# Reading an Interface, One Substitution at a Time: A Minibinder Against a Hemerythrin-like Domain

The target is a hemerythrin-like domain-containing protein from bacteria. Domains of this family are typically helical bundles that hold iron.

Target sequence: MYKDEITNNINKNLTEKKVKEFVVENFKTAKLFEKYGIDYCCNGNRPLKDSLSEKNIEVDTFMPELEKILVGNNNEDQIFSSMDLVTLSQYIVNTHHKYVKEAIPVIGAHLDKVVNAHSKNHPELNNIKHEFSVLSADMLAHMDKEEKILFPLIKYLVESKKYGETPKSSGYGTVKNPIKKMEQEHQSAGSELEIIRNLSNGFKLPDDACTTYTVTYKELEEFEKDLFKHIHLENNILFPKAIELENELTNLK

The binder is a minibinder of 94 residues, and every variant below descends from it.

Starting binder sequence: MARKRKLSSEELKAEMKKLKKALKKAFKEDGDKDEMFKLLEDFVEENAANDFDFFDLFIVFDDDDDDDDDDDFNSAFIDVFAEFLKYRLRRDRQ

Structure prediction before any mutation:
């Protein structure tokens, strides 16, 4: 009885915490959320209990798995939350944007080879190639807007605080508008990734897959995982903190 | 020529679409980014009374049904917009 009451109170407190907060504090929770189909990168601003209810996930099944991860203590995953915003944006560019730009031509070339060799027996490969080309074009344009427009604006806000200056919003409006646009594009990218995963039957290789087929599906799955973390860092850490910074600076007078 | 009155939301949207067409024309004339910058600067000055957020240009440009844009124009527009934003932020800081 005493032990059950403590466990029920701990579970009640944890299930009211927002999904994104678990991932910000301990990114190892991301794999658990992915296993259960819980979108932490675009729709993580919801209490865990609501996401569990929406997915018809039993609390008694999910919570022990979550608690195992939380007991494992992962202070290293909190480093992104403690980065200043210029350092975080540079990390995103040098790690995730660089990866996406480098992976796109490689995966594209491998998809061309796999389609040429296997599409007669696996016609869905044509659709996978097409959807990847759409996702690739969208991501390149998206990152270009972030690197040339949004991240320089975030740097401007950081510098304004450093020098004790109030940003003059009449010259740019608000950081909220380009952030909202980027978040909408992240939602679209997530949907495009889901289409590719569905077309590939969860990246399950057919019996007649060659080496290139195998490598291509692995590369696509790695691309998906990188993009989830990429979007998480932006949606759940960088963008909220940029908005908080702008609000702080405009409320200083 | 400064405007004498504040535009309605629909009138401003129409002016932004006109701006997009002018930017496309300047781009087709050998990617003239200096003219594109000037067009953007003139538009912002002409519409200062409207208190518009110039990031709204991305919203209106995305909504334009005359969607014959190519990747080269979109890239050139992003470069010019980024240069204009940088210019405005430096001016505001002084």
């Amino acid at each position: 009885m005493y032990k059950d009451e403590i466990t029920n109170n701990i579970n009640k407190n944890l299930t009211e915490k927002k999904v994104k907060e678990f991932v910000v504090e301990n990114f190892k929770t991301a794999k658990l959320f992915e296993k259960y189909g819980i979108d932490y990168c675009c729709n993580g601003n919801r209490p865990l209990k609501d996401s569990l209810s929406e997915k018809n996930i039993e609390v008694d099944t999910f919570m022990p798995e979550l608690e195992k991860i939380l007991v494992g203590n992962n202070n290293e995953d909190q480093i992104f939350s403690s980065m200043d915003l210029v350092t975080l944006s540079q990390y995103i560019v040098n790690t995730h944007h660089k990866y996406v730009k480098e992976a796109i031509p490689v995966i594209g070339a491998h998809l061309d080879k796999v389609v040429n060799a296997h599409s007669k027996n696996h016609p869905e490969l044509n659709n996978i190639k097409h959807e990847f080309s759409v996702l690739s074009a969208d991501m390149l344009a998206h990152m270009d807007k972030e690197e040339k427009i949004l991240f320089p604006l975030i740097k401007y806000l950081v510098e304004s605080k450093k020098y004790g200056e109030t940003p003059k919003s009449s010259g740019y409006g608000t950081v909220k508008n380009p952030i909202k646009k980027m978040e909408q594009e992240h939602q679209s990218a997530g949907s495009e990734l889901e289409i590719i995963r569905n077309l590939s039957n969860g990246f399950k290789l057919p019996d007649d897959a060659c080496t290139t087929y195998t490598v291509t599906y692995k590369e696509l799955e790695e691309f998906e995982k990188d993009l989830f973390k990429h979007i998480h860092l932006e949606n759940n850490i960088l963008f909220p903190k940029a908005i908080e910074l702008e609000n702080e600076l405009t409320n200083l007078k | 020529m400064a405007r004498k009155r504040k535009l309605s939301s629909e009138e401003l949207k129409a002016e932004m679409k006109k701006l997009k067409k002018a930017l496309k024309k300047a781009f087709k004339e050998d990617g003239d980014k200096d003219e594109m910058f000037k067009l953007l600067e003139d538009f912002v000055e002409e519409n200062a009374a409207n208190d518009f957020d110039f990031f709204d240009l991305f919203i209106v440009f995305d909504d334009d049904d005359d969607d014959d844009d190519d990747d080269d124009f979109n890239s050139a527009f992003i470069d010019v917009f980024a240069e204009f934003l940088k210019y405005r932020l430096r001016r505001d800081r002084q």

The structures and the outcomes here are all computed; nothing has been measured, and whether any of these designs really binds is unknown.

The site on the target combines two kinds of surface. One is greasy and partly aromatic: I149, L153, Y156, Y172 and P178. The other is charged, with the lysines K145, K148 and K181 lying among the acids D144, E159 and E185. The starting binder meets this site mostly with helices 3 and 4. In the model, F55, F58, F81 and L85 rest on I149, L89 lies against Y156 and Y172, and two acids, D62 and D79, form salt bridges with K181 and K148.

Each variant is compared with the running best, the strongest design so far by prediction. A substitution is carried forward only if it is predicted to improve on that design.

## The opening loop and the end of helix 4

The first variant is R5K, in the loop ahead of helix 1. R5 has no steady contact with the target. Binding of the target by this binder after R5K is predicted to remain comparable, so the running best is still the starting design. K5 makes no steady contact either. The swap keeps the positive charge at a position away from the interface, which probably explains why so little changes.

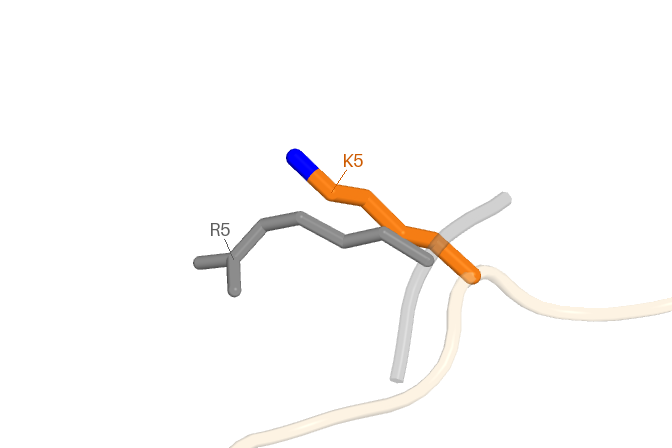
R5K in close-up, with the old side chain in gray and the new one in orange; no target residue is close enough to be drawn. Throughout, dashed lines are the polar contacts of just the one model drawn; the description keeps to bonds found in a majority of the models.

The second variant is L89F, near the end of helix 4, where L89 rests against the target's Y156 and Y172. Summary for L89F: a neutral change, by prediction, and it is not carried forward. F89 keeps both tyrosine contacts and adds L153, while D62 elsewhere settles more closely against K181. Phenylalanine is still a hydrophobic side chain in a greasy pocket, which likely explains why the prediction hardly moves.

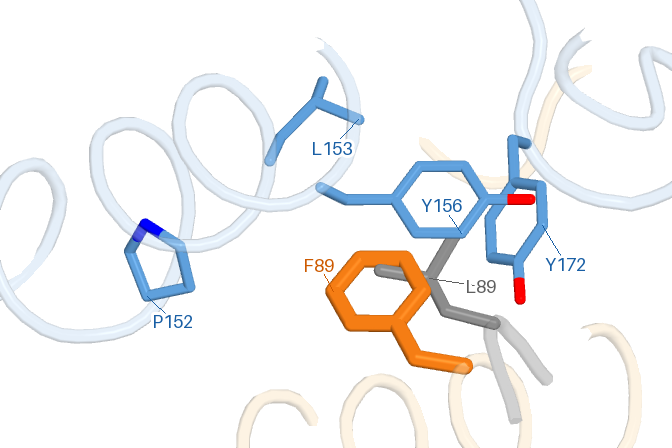
L89F in close-up, with the target's P152, L153, Y156 and Y172.

The third variant is A82G, in the middle of helix 4, where A82 touches the target's K148. The A82G change seems to help, according to the prediction, and it becomes part of the running best. G82 has no side chain and only grazes K148 and I149; away from the substitution, D62 gains contact with K181. A possible reason is that the smaller residue relieves crowding here, though the contacts alone do not prove it.

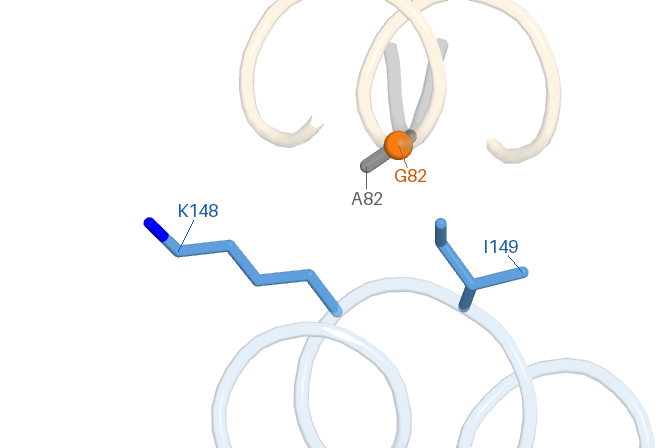
A82G in close-up, with the target's K148 and I149.

The fourth variant returns to position 89 with L89Y, now in the A82G background. L89 again lies against Y156 and Y172. Should the binder carry L89Y, its affinity for the target is predicted to fall, so leucine stays. Y89 gains a hydrogen bond to E159, and its backbone bonds to Y172. In exchange, contacts between D62 and K181, I78 and K145, and R93 and Y156 disappear. A plausible reading is that the polar hydroxyl suits this greasy spot less well than a plain hydrocarbon does, even with a new hydrogen bond.

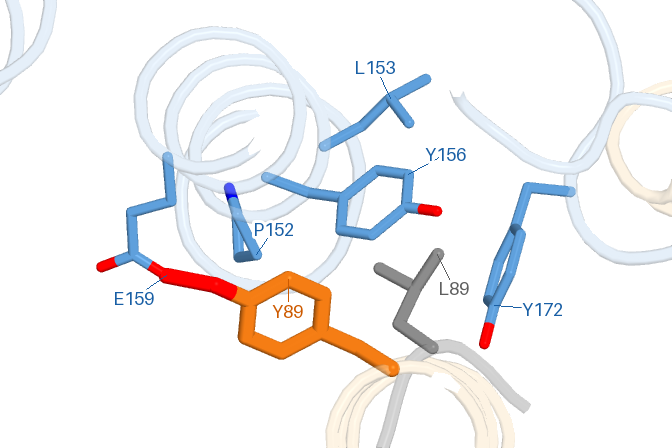
L89Y in close-up, with the target's P152, L153, Y156, E159 and Y172.

## The face of helix 3

The fifth variant is D62W. D62 sits on helix 3, where it forms a salt bridge with the target's K181 and also lies near E185, a like charge. Binding of the target by this binder after D62W is predicted to deteriorate, and the running best keeps its aspartate. W62 lies against K145 and K181 but can form no salt bridge with either. Losing a negative charge beside lysines is the likely cost, and it seems to outweigh any relief from E185.

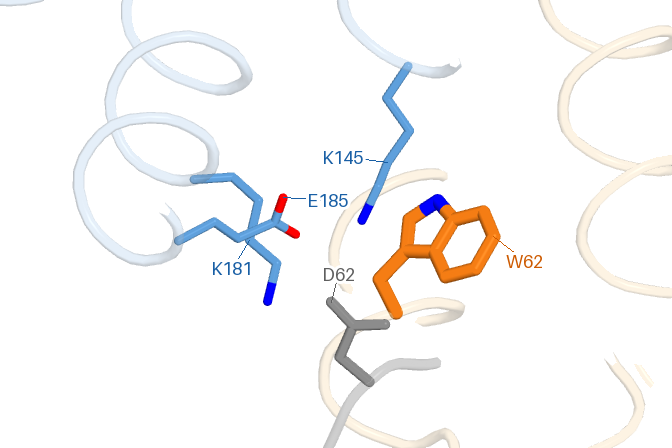
D62W in close-up, with the target's K145, K181 and E185.

The sixth variant is F55M, at the start of helix 3. F55 is buried against the target's I149, L153 and P178. Summary for F55M: an improvement, by prediction, and methionine joins the running best. M55 keeps I149 and P178 and exchanges L153 for Y172. Elsewhere, I78 gains contact with I149, while D53 loses its hydrogen bond to N177. Methionine is hydrophobic but not aromatic, so it probably still satisfies this greasy patch while fitting it differently.

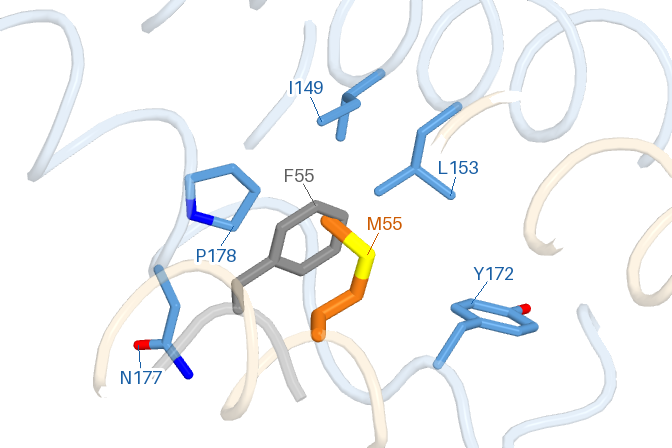
F55M in close-up, with the target's I149, L153, Y172, N177 and P178.

## The loop leading into helix 3

The seventh variant is D51V, in the loop just before helix 3. D51 has no steady contact with the target. The D51V change seems to hurt, and the predicted loss is large; aspartate is retained. V51 does not touch the target either, but the whole binder shifts in the model. M55 gains L153 and T174 and D53 gains a hydrogen bond to S170, while D53 loses Y172 and G173, and the backbone hydrogen bond between F54 and G171 breaks. Replacing a charged residue with a greasy one may disturb this loop, although the contacts do not show how.

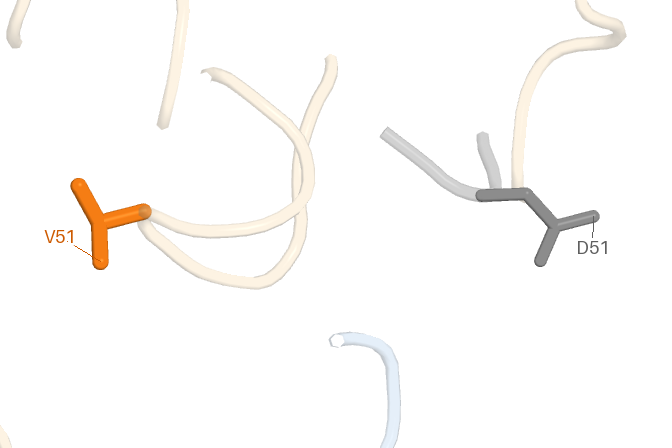
D51V in close-up, with the old binder laid onto the new pose; no target residue is close enough to be drawn.

The eighth variant is N50T, one residue earlier in the same loop. N50 also lacks steady contact with the target. Should the binder carry N50T, its affinity for the target is predicted to rise, so threonine is carried forward. T50 itself touches nothing on the target. Nearby, the backbone of M55 now bonds to the backbone of Y172 and I59 reaches P178, while D53 and M55 lose their side-chain contacts with Y172. Any benefit must be indirect, and the contacts do not explain it.

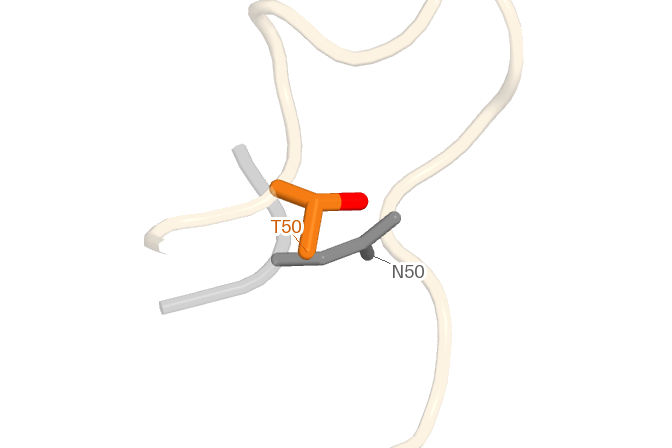
N50T in close-up; no target residue is close enough to be drawn.

## The supporting helix and its lead-in

The ninth variant is L12M, on helix 1, where L12 has no steady contact with the target. Binding of the target by this binder after L12M is predicted to deteriorate, and leucine stays. M12 makes no contact either. Oddly, the interface gains some: F58 meets P178 and M182, and I59 meets K181. The contacts therefore do not account for the result, and counting them would mislead a reader here.

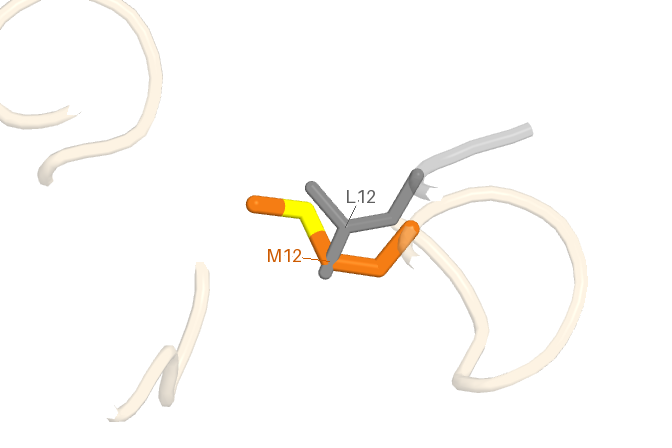
L12M in close-up; no target residue is close enough to be drawn.

The tenth variant is L7P, in the loop before helix 1. L7, too, is away from the target. Summary for L7P: a setback, by prediction, and the running best is unchanged. P7 makes no contact of its own. Elsewhere, D53 bonds to the backbone of G173, M55 regains Y172 and F58 gains M182, but the backbone bond from M55 to Y172 and the contact between I59 and P178 are lost. Proline restricts the backbone, so it may disturb the binder's own shape.

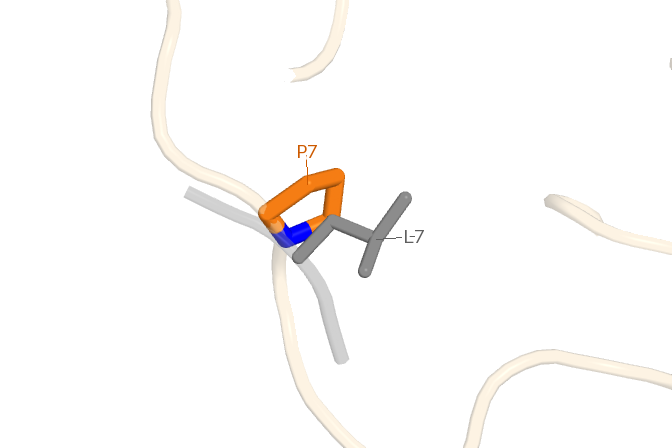
L7P in close-up; no target residue is close enough to be drawn.

## Charge and packing across helices 3 and 4

The eleventh variant is D62R. In the running best, D62 bridges both K145 and K181, with E185 still close by. The D62R change seems to hurt, with a large predicted loss, and aspartate remains. R62 does form a salt bridge with E185, but it now faces K145 with a like charge. M55 again loses its backbone bond to Y172, and I78 loses I149. Reversing the charge beside two lysines is the likely problem, one that a single new salt bridge does not repay.

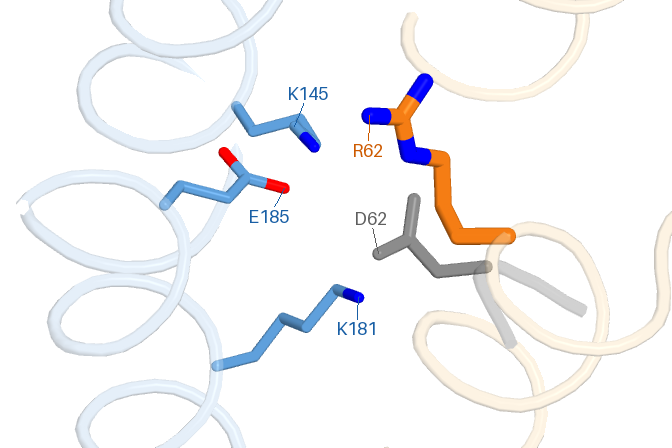
D62R in close-up, with the target's K145, K181 and E185.

The twelfth variant is G82D, on helix 4, where G82 lies close to K148 and I149 with very little contact. Should the binder carry G82D, its affinity for the target is predicted to fall sharply, and glycine is kept. The model cannot place this variant on the target with confidence, so there are no new contacts to interpret. Aspartate might have been expected to attract K148, but it also brings bulk and charge close to greasy I149, which may be the difficulty.

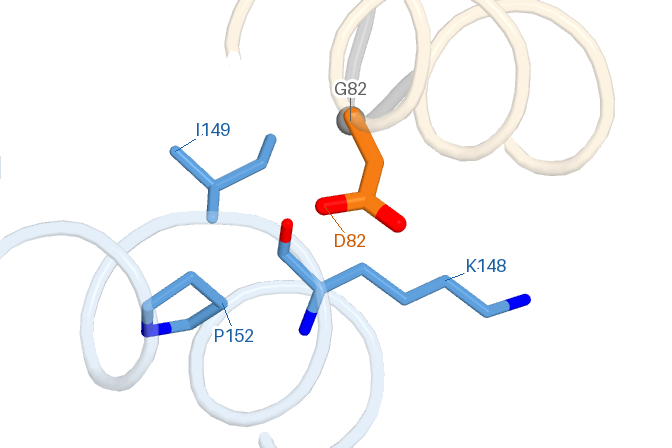
G82D in close-up, with the variant laid onto the earlier design's pose and the target's K148, I149 and P152.

The thirteenth variant is I78F, near the start of helix 4, where I78 touches D144, K145, K148 and I149. Binding of the target by this binder after I78F is predicted to deteriorate badly, so isoleucine stays. F78 keeps only D144 and K145. The contact between I59 and P178 goes as well, along with the backbone bond from M55 to Y172. The larger aromatic ring probably fits this spot poorly.

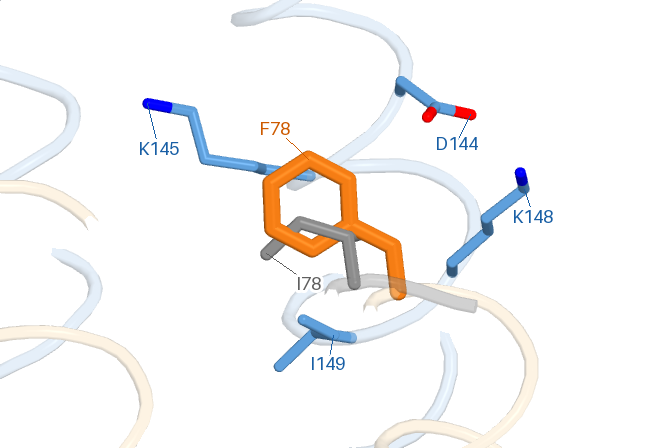
I78F in close-up, with the target's D144, K145, K148 and I149.

The fourteenth variant is L89V, back near the end of helix 4, where L89 now rests on Y156 alone. Summary for L89V: a severe setback, by prediction, and leucine is retained. V89 touches Y156 and Y172, and its backbone bonds to Y172. R88 and D92 also gain hydrogen bonds to Y172, while M55 loses its own and I59 loses P178. Valine is hydrophobic but shorter than leucine, which may matter, yet the local contacts do not explain so large a loss.

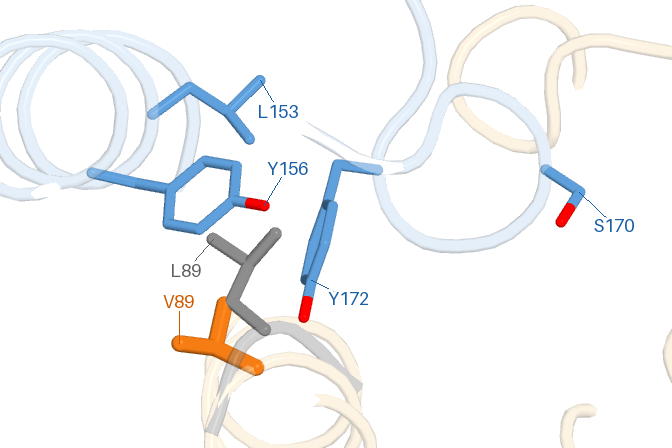
L89V in close-up, with the target's L153, Y156, S170 and Y172.

The overall best is therefore the starting design with A82G, F55M and N50T. It is predicted to be far better than the start, and its interface is modelled with confidence.

Final binder sequence: MARKRKLSSEELKAEMKKLKKALKKAFKEDGDKDEMFKLLEDFVEENAATDFDFMDLFIVFDDDDDDDDDDDFNSAFIDVFGEFLKYRLRRDRQ

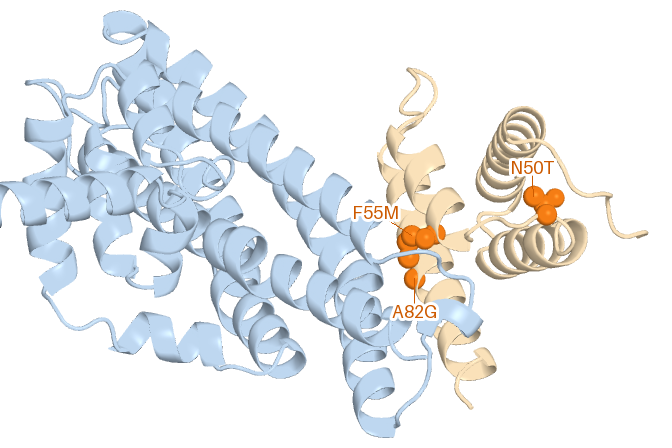
The whole final complex, with the target in pale blue, the binder in pale orange, and the side chains that differ from the start as orange spheres.

## What this target wants from a binder

The predictions favor a greasy core with acids at its edge. M55, F58, F81 and L85 cover I149, with M55 and I59 also reaching P178. Of these, only position 55 was varied, and there methionine is preferred to phenylalanine. Position 78 favors isoleucine over the bulkier phenylalanine. Position 89 favors a hydrophobic side chain of sufficient size: leucine and phenylalanine look equivalent in the starting design, whereas tyrosine and valine look worse in later ones.

Beside K145 and K181, position 62 calls for a negative charge, since both tryptophan and arginine are predicted to cost affinity. D63 and D79 form similar salt bridges in the final model, but neither was tested. Position 82 favors the smallest residue, with glycine ahead of alanine and aspartate far behind.

Residues away from the target matter too. The predictions favor threonine at 50, aspartate at 51 and leucine at 7 and 12, while position 5 accepts either arginine or lysine. What to avoid, then, is positive charge or lost charge at 62, added bulk at 78 or 82, and the assumption that a residue touching nothing is free to change.